The target was a UPF0033 domain-containing protein from Geoalkalibacter, possibly a single domain of it.

Target sequence: MAKKIVDARGLSCPQPVVLVLQALSESQEPFDVIMDAGASCDNIRRTLESKKITFDIREENGDTVYSVKR

Starting minibinder sequence: SPYYEEGRSEREYRERFRRVVRYALRKFEEFEREAERIGASRKLRRVIRRERRFFEQYLRLDFPREDYELLERMIYEQLREFERLIELEERRR

Predicted starting complex, target first:
Amino acid sequence: MAKKIVDARGLSCPQPVVLVLQALSESQEPFDVIMDAGASCDNIRRTLESKKITFDIREENGDTVYSVKR
Amino acid sequence: SPYYEEGRSEREYRERFRRVVRYALRKFEEFEREAERIGASRKLRRVIRRERRFFEQYLRLDFPREDYELLERMIYEQLREFERLIELEERRR
Repeated sequence: MAKKIVDARGLSCPQPVVLVLQALSESQEPFDVIMDAGASCDNIRRTLESKKITFDIREENGDTVYSVKR
Repeated sequence: SPYYEEGRSEREYRERFRRVVRYALRKFEEFEREAERIGASRKLRRVIRRERRFFEQYLRLDFPREDYELLERMIYEQLREFERLIELEERRR
């Protein structure tokens, strides 16, 4: 089943978090967040942890992907 | 007092957030001027200008009340990061 994709590649903090918060407000469905490879975006992790949202992290084609499960 | 519980009203949180964003905009204008003064790299100067444009957009956004404090902390962390980046760049000159 296809998931919503939030593409945050090329964006600087805190813009990826803003996009994630908007996605969370729009739906209760799972979604993926794509970040640039090697980007240290502790802010996504901190945001999801503070909201007690379940997620996984994987690497895909040189990108870092947050798989948000809710 | 149920009407004045520990939380702030959504309007109060939004207005405080917007004050923080306006402060960040002023700081990024200072960063842009300082980066020009010290001859910082083109990459750093472009990133500073891009961040400023994003902060301009934030003035029109609303969030759930509980998200404002986290966003504000991230903004202050970003300000400190850019202060550090400019300081490091200046020392290389």

All structures and binding changes described here were predicted by computation, and none was checked by measurement.

## Mutant 1

Changing the binder's glutamate 66 to aspartate, leucine 71 to arginine, methionine 74 to phenylalanine and glutamate 77 to leucine, all in helix 3, was predicted to be deleterious. Originally, Leu71 lay against target Leu21, Met74 covered target Pro14, Val17 and Asn43, Glu77 formed a salt bridge with target Arg46, and Glu66 grazed target Lys51. The mutant could not be placed reliably, so a charge in a hydrophobic patch was only one possible cause. The starting design remained the parent.

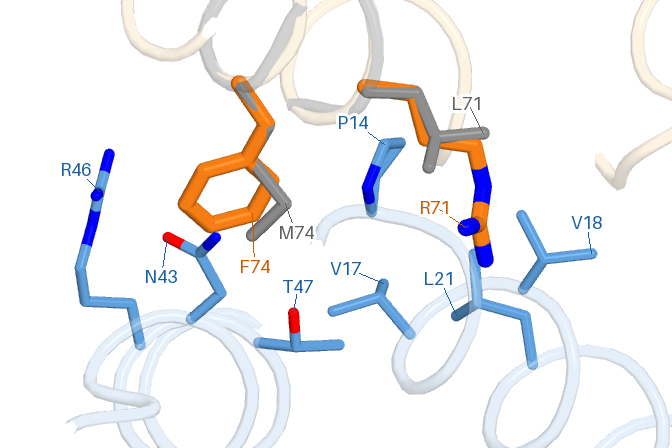
Methionine 74 to phenylalanine and leucine 71 to arginine, overlaid on the parent's pose near target Pro14, Val17 and Leu21, with old side chains gray, new ones orange and target residues blue. Dashes in these pictures mark polar contacts in a single prediction; the text follows the consensus of the predictions, so the two can differ.

## Mutant 2

Glutamate 51 to glutamine in helix 2, together with methionine 74 to leucine, was predicted to be strongly beneficial. Glu51 had hydrogen-bonded to target Ser12, whereas Gln51 bonded to the backbone of target Cys13. Leu74 kept methionine's contacts and also reached Cys13. An uncharged amide, able to both donate and accept hydrogen bonds, may have suited this target loop better than a carboxylate, although neither replacement was tested alone. This mutant became the parent.

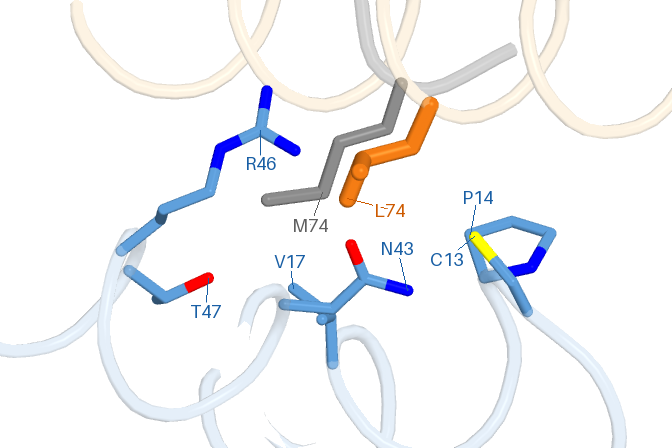
Methionine 74 to leucine beside target Cys13, Pro14, Val17 and Asn43.

## Mutant 3

Arginine 73 to glutamate with leucine 74 to proline was predicted to be neutral. Glu73 removed a positive charge near target Arg46 but found no lasting partner. Pro74 retained target Pro14 and Asn43 and lost Cys13 and Val17, while binder Phe55, Leu70 and Leu71 gained packing. Those gains and the reduced repulsion may have offset the usual cost of proline in a helix. The parent was kept.

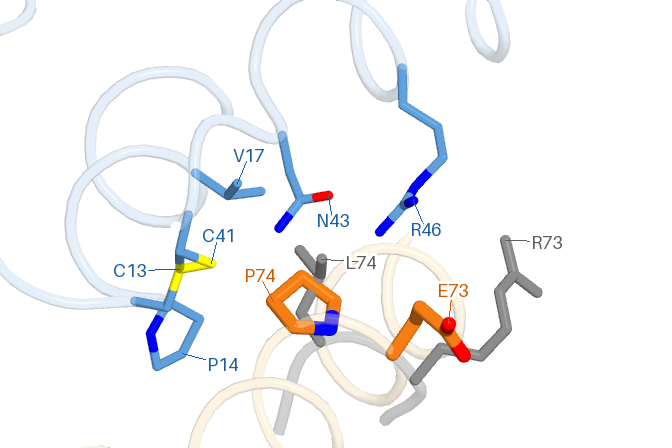
Leucine 74 to proline and arginine 73 to glutamate near target Pro14, Asn43 and Arg46.

## Mutant 4

The replacements leucine 71 to phenylalanine and glutamate 77 to glutamine were predicted to be strongly deleterious and were dropped. In the parent, these positions met target Leu21 and Arg46, respectively. No dependable complex emerged for the mutant, leaving both crowding by the rigid ring and loss of the salt bridge as possible explanations.

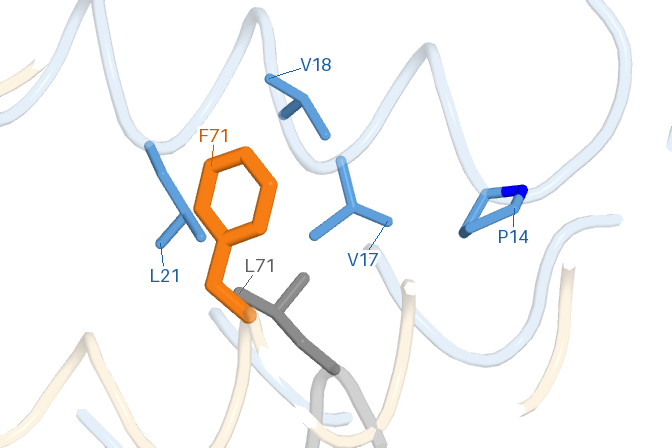
Leucine 71 to phenylalanine with target Pro14, Val17, Val18 and Leu21.

## Mutant 5

In helix 2, arginine 50 to tryptophan plus glutamine 51 to histidine was predicted to be deleterious. His51 preserved the hydrogen bond to the target Cys13 backbone, but Trp50 lost arginine's bond to the backbone of target Gly10. Binder Phe54 and Leu74 also parted from target Leu11 and Cys13, respectively, suggesting a looser fit along that loop. The parent was unchanged.

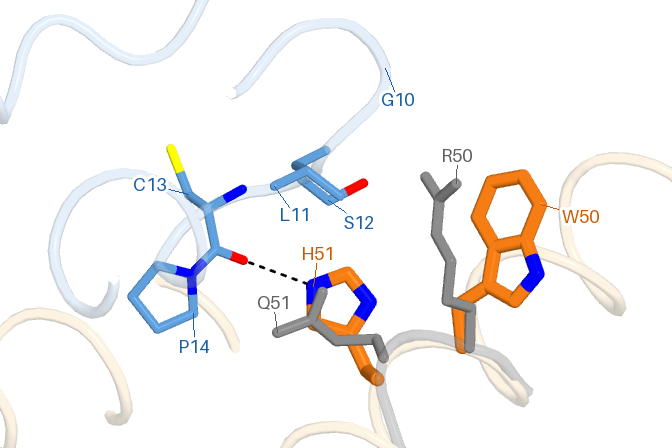
Glutamine 51 to histidine and arginine 50 to tryptophan along the target loop from Gly10 to Pro14.

## Mutant 6

Tyrosine 58 to phenylalanine and glutamate 77 to aspartate were together predicted to be strongly deleterious, and neither was kept. On helix 2, Phe58 still rested against target Pro14 and Val18 but lacked the hydroxyl that had bonded to target Gln15. The shorter Asp77 hardly reached target Arg46, and binder Phe54 and Leu74 lost some packing. Both replacements were chemically conservative, yet each removed a polar interaction, which may have explained the large effect.

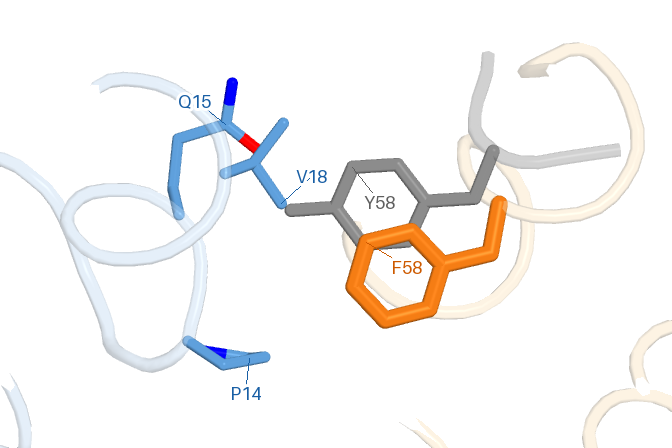
Tyrosine 58 to phenylalanine beside target Pro14, Gln15 and Val18.

## Mutant 7

Phenylalanine 54 to histidine, paired with leucine 61 to methionine, was predicted to be beneficial. His54 in helix 2 stayed against target Gln15 and gave up target Leu11. In the following binder loop, Met61 settled onto target Val18 and Gln22, which leucine had only brushed. Methionine's longer reach, a more polar ring beside Gln15, or both could have helped. Both replacements passed into the new parent.

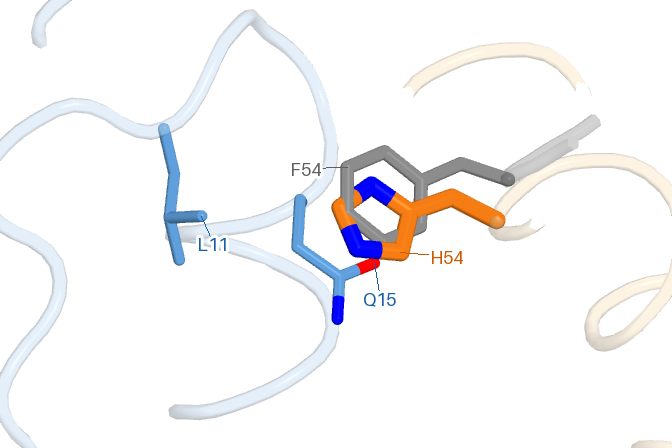
Phenylalanine 54 to histidine near target Leu11 and Gln15.

## Mutant 8

A mutant carrying valine 47 to leucine and aspartate 62 to glutamate was predicted to be deleterious and was set aside. Position 47 in helix 2 skimmed target Ser12 with either side chain, and loop position 62 had no persistent target partner before or after. The contacts did not explain the result.

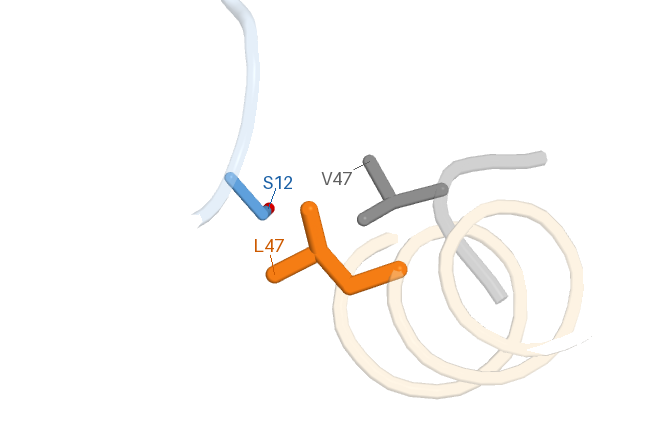
Valine 47 to leucine next to target Ser12.

## Mutant 9

In helix 3, aspartate 67 to histidine with leucine 70 to phenylalanine was predicted to be deleterious. His67 touched target Leu21 and Lys51 but lost aspartate's salt bridge to the lysine. Phe70 spread over target Val17, Asn43 and Arg46, where leucine had only grazed Thr47, and binder Leu71 lost target Leu21. The added aromatic packing apparently did not make up for these losses, and the parent stayed.

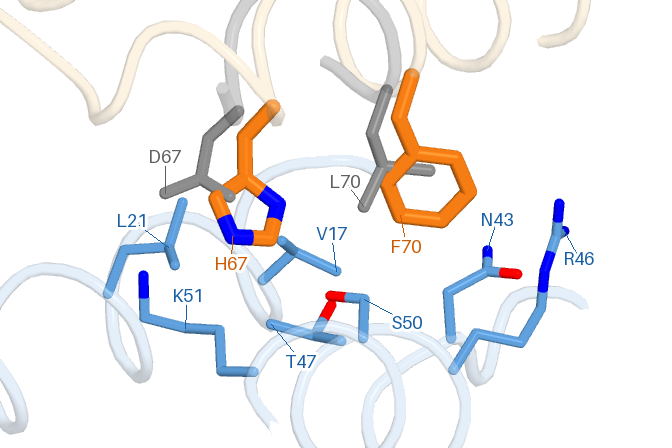
Aspartate 67 to histidine and leucine 70 to phenylalanine near target Val17, Leu21, Arg46 and Lys51.

## Mutant 10

Combining histidine 54 to asparagine, tyrosine 58 to asparagine, leucine 74 to threonine and glutamate 77 to methionine was predicted to be strongly deleterious. His54, Tyr58 and Leu74 had together covered target Pro14, Gln15, Val17, Val18 and Asn43, while Glu77 had no stable contact in this parent. Smaller polar side chains probably covered that surface poorly, but the mutant's placement was too uncertain to tell. It was discarded.

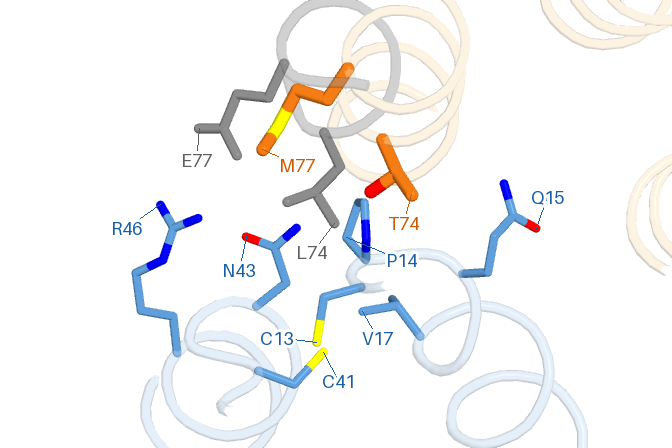
Leucine 74 to threonine and glutamate 77 to methionine with target Pro14, Val17, Asn43 and Arg46.

## Mutant 11

Aspartate 67 to histidine, this time with glutamate 77 to proline, was predicted to be deleterious and was not retained. His67 made a hydrogen bond to target Lys51 in place of the salt bridge, and position 77 remained without a regular partner. Binder Gln51 and Phe55 gained packing, but the lost charge pair or proline's strain on helix 3 may have outweighed it.

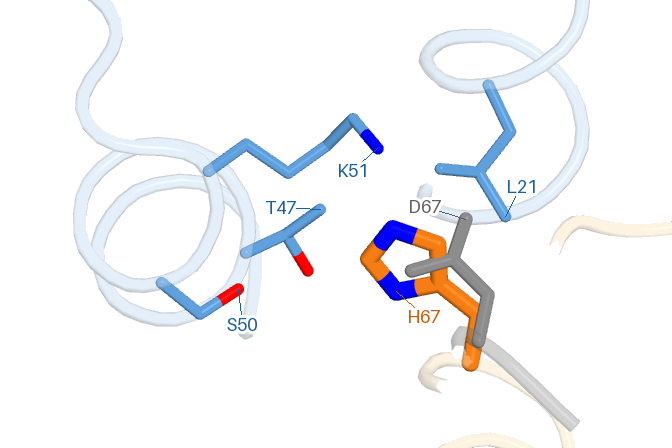
Aspartate 67 to histidine beside target Leu21 and Lys51.

## Mutant 12

Glutamate 66 to lysine with leucine 74 to methionine was predicted to be neutral, so the parent stood. Lys66 lost the salt bridge that Glu66 made with target Lys51 in this parent. Met74 matched leucine's contacts with target Pro14, Val17 and Asn43. Unless opposing effects cancelled, that bridge was dispensable and the two hydrophobic residues were similarly suitable, hinting that Gln51 had mattered in mutant 2.

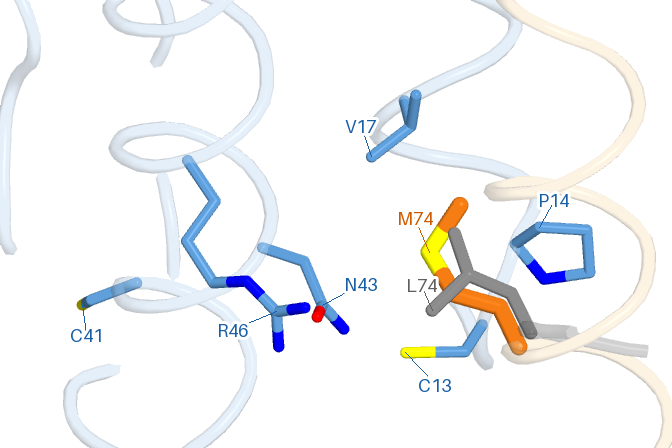
Leucine 74 to methionine near target Pro14, Val17 and Asn43.

## Mutant 13

Together, valine 47 to isoleucine, glutamine 51 to lysine, leucine 74 to threonine and isoleucine 75 to valine were predicted to be strongly deleterious. In the parent, Val47 lay near target Ser12, Gln51 bonded to the target Cys13 backbone, and Leu74 and Ile75 both met target Pro14. The set may have disrupted hydrogen bonding and packing around the same loop, though there was no trustworthy complex to show it. Nothing was carried forward.

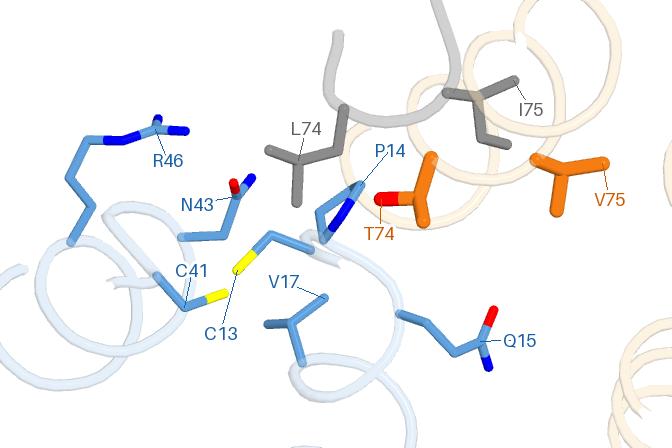
Leucine 74 to threonine and isoleucine 75 to valine around target Cys13, Pro14 and Val17.

## Mutant 14

Valine 47 to threonine plus tyrosine 58 to arginine was predicted to be strongly deleterious and was dropped. Arg58 leaned on target Gln15 without tyrosine's hydrogen bond or its packing against target Pro14 and Val18, and Thr47 lost the faint contact with target Ser12. Binder Glu77 regained its salt bridge as Glu66 lost its own. A flexible, charged chain was probably a poor substitute for the ring on this hydrophobic surface.

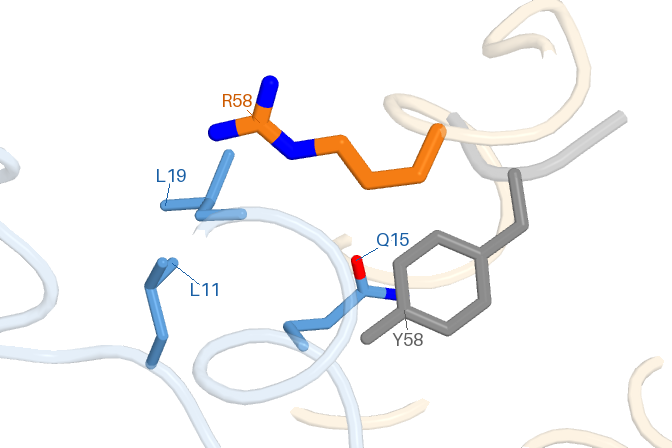
Tyrosine 58 to arginine near target Leu11, Gln15 and Leu19, with the parent overlaid on the mutant's pose.

## Mutant 15

Pairing valine 47 to leucine with leucine 71 to phenylalanine was predicted to be strongly deleterious. Leu71 had nestled against target Val17 and Leu21, whereas Val47 was peripheral, and the mutant had no reliable binding arrangement. Leu47 had accompanied a milder decline in mutant 8 and Phe71 a severe one in mutant 4, so the ring was the likelier main cause. The parent was kept.

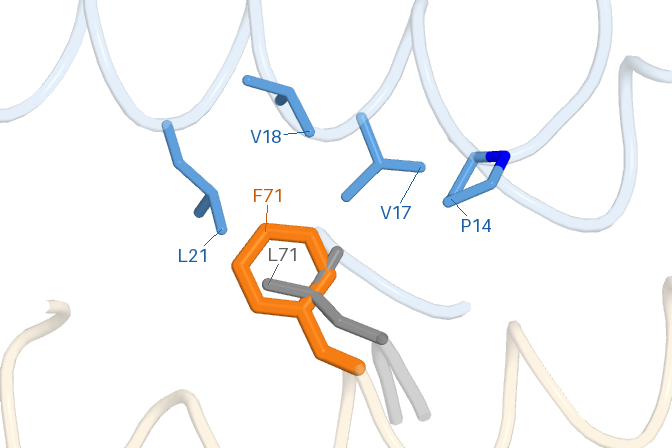
Leucine 71 to phenylalanine beside target Val17, Val18 and Leu21.

## Mutant 16

Leucine 71 to phenylalanine with leucine 74 to lysine was predicted to be strongly deleterious and was not adopted. The binder shifted: Phe71 met target Cys13, Pro14 and Asn43, largely Leu74's former site, while Lys74 touched only Cys13. Binder loop residues gained packing, but Arg50 and Gln51 lost their hydrogen bonds to the target backbone and Glu66 lost its salt bridge. The original arrangement seemed unable to accommodate this added bulk and charge.

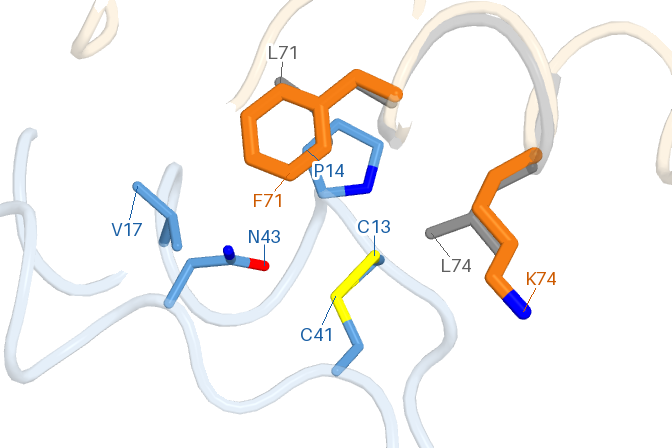
Leucine 71 to phenylalanine and leucine 74 to lysine near target Cys13, Pro14 and Asn43, with the parent overlaid on the mutant's pose.

## Mutant 17

In helix 3, leucine 74 to tryptophan and glutamine 78 to leucine were jointly predicted to be strongly deleterious. Tryptophan may have been too large for the site formed by target Pro14, Val17 and Asn43, and a leucine side chain could not reproduce Gln78's hydrogen bond to the target Cys13 backbone. The modelled complex was too uncertain to distinguish these explanations, and the parent remained.

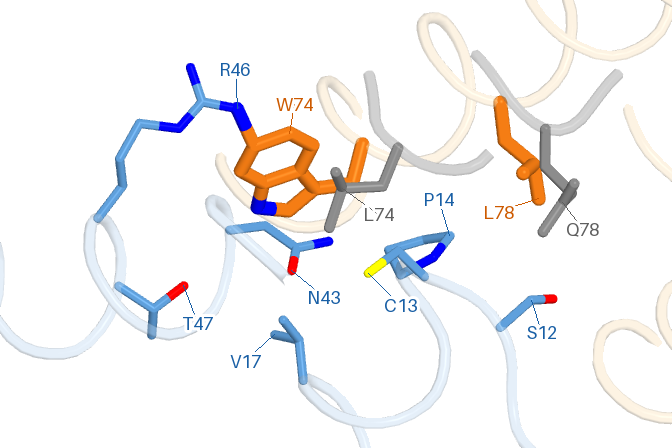
Leucine 74 to tryptophan and glutamine 78 to leucine with target Cys13, Pro14, Val17 and Asn43.

## Mutant 18

The combination of proline 2 to asparagine, arginine 50 to glutamine, tyrosine 68 to alanine and glutamine 78 to serine was predicted to be beneficial and became the parent. Positions 2 and 68 had no sustained target contact before or after. Gln50 gave up the bond to target Gly10 and binder Glu66 lost its salt bridge, but Ser78 kept the bond to the target Cys13 backbone. Binder Leu71 gained target Pro14 and Val18, and binder Phe82 reached target Ser12. The shorter serine may have let helix 3 sit closer, although its contribution was not isolated.

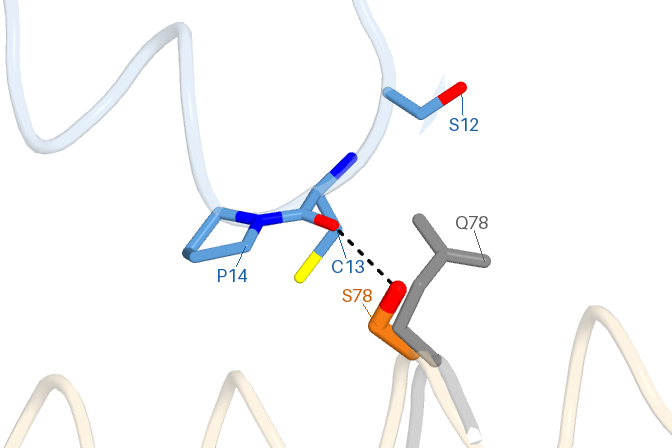
Glutamine 78 to serine beside target Ser12, Cys13 and Pro14.

## Mutant 19

Tyrosine 58 to asparagine with phenylalanine 82 to tyrosine was predicted to be deleterious and was not kept. Tyr82 in helix 3 added a hydrogen bond to target Ser12. Asn58, however, only skimmed target Gln15 and Val18, and both it and binder Leu71 lost target Pro14. Losing the ring and hydrogen bond at position 58 probably cost more than the new bond returned.

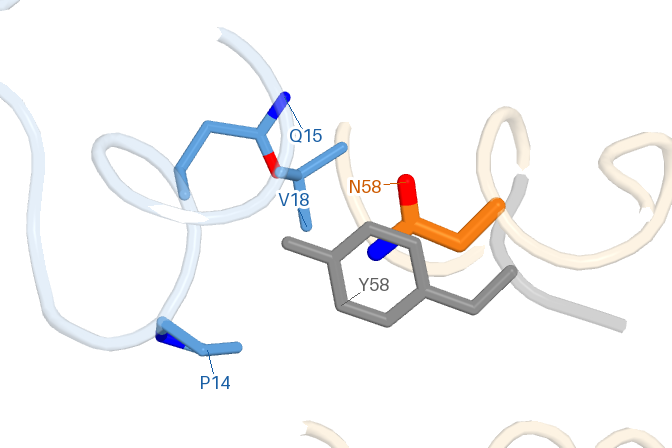
Tyrosine 58 to asparagine near target Pro14, Gln15 and Val18.

## The resulting design

Mutant 18 was the best design overall, and its accumulated replacements were predicted to be strongly beneficial relative to the start. It carried Gln51 and Leu74 from mutant 2, His54 and Met61 from mutant 7, and its own Asn2, Gln50, Ala68 and Ser78. Its interface was modelled with confidence.

Final sequence: SNYYEEGRSEREYRERFRRVVRYALRKFEEFEREAERIGASRKLRRVIRQQRRHFEQYLRMDFPREDAELLERLIYESLREFERLIELEERRR

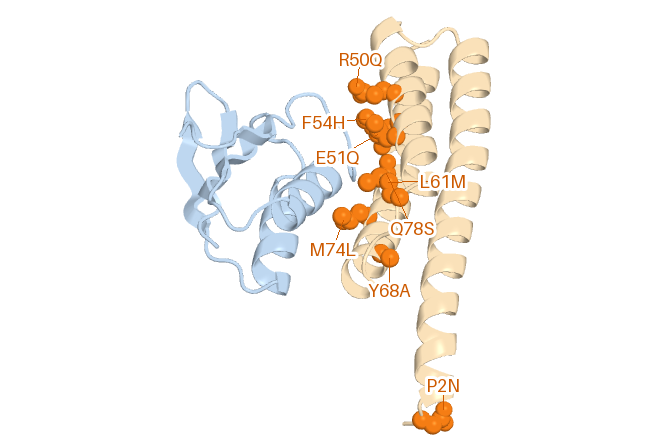
The whole final complex, with the target pale blue, the binder pale orange and side chains that differ from the start as orange spheres.

## What the predictions favored

The predictions favored a binder that covered target Pro14, Val17, Val18 and Leu21 with well-fitted hydrophobic side chains: leucine at 71, leucine or methionine at 74, and support from Phe55, Met61, Phe63 and Ile75. Tyrosine suited position 58 by combining packing with a hydrogen bond to target Gln15. Uncharged polar residues, glutamine at 51 and serine or glutamine at 78, engaged the target Cys13 backbone. Aspartate at 67 paired with target Lys51, while the salt bridges from binder Glu66 and Glu77 came and went among the parents.

Because replacements always came in groups, the cautions for single positions were inferences. The predictions disfavored every mutant that replaced Tyr58, put phenylalanine or arginine at 71, put histidine at 67, or placed an aromatic residue, threonine or lysine at 74. They favored keeping the hydrophobic center free of extra bulk and charge, with its neighboring hydrogen bonds to the target Cys13 backbone intact.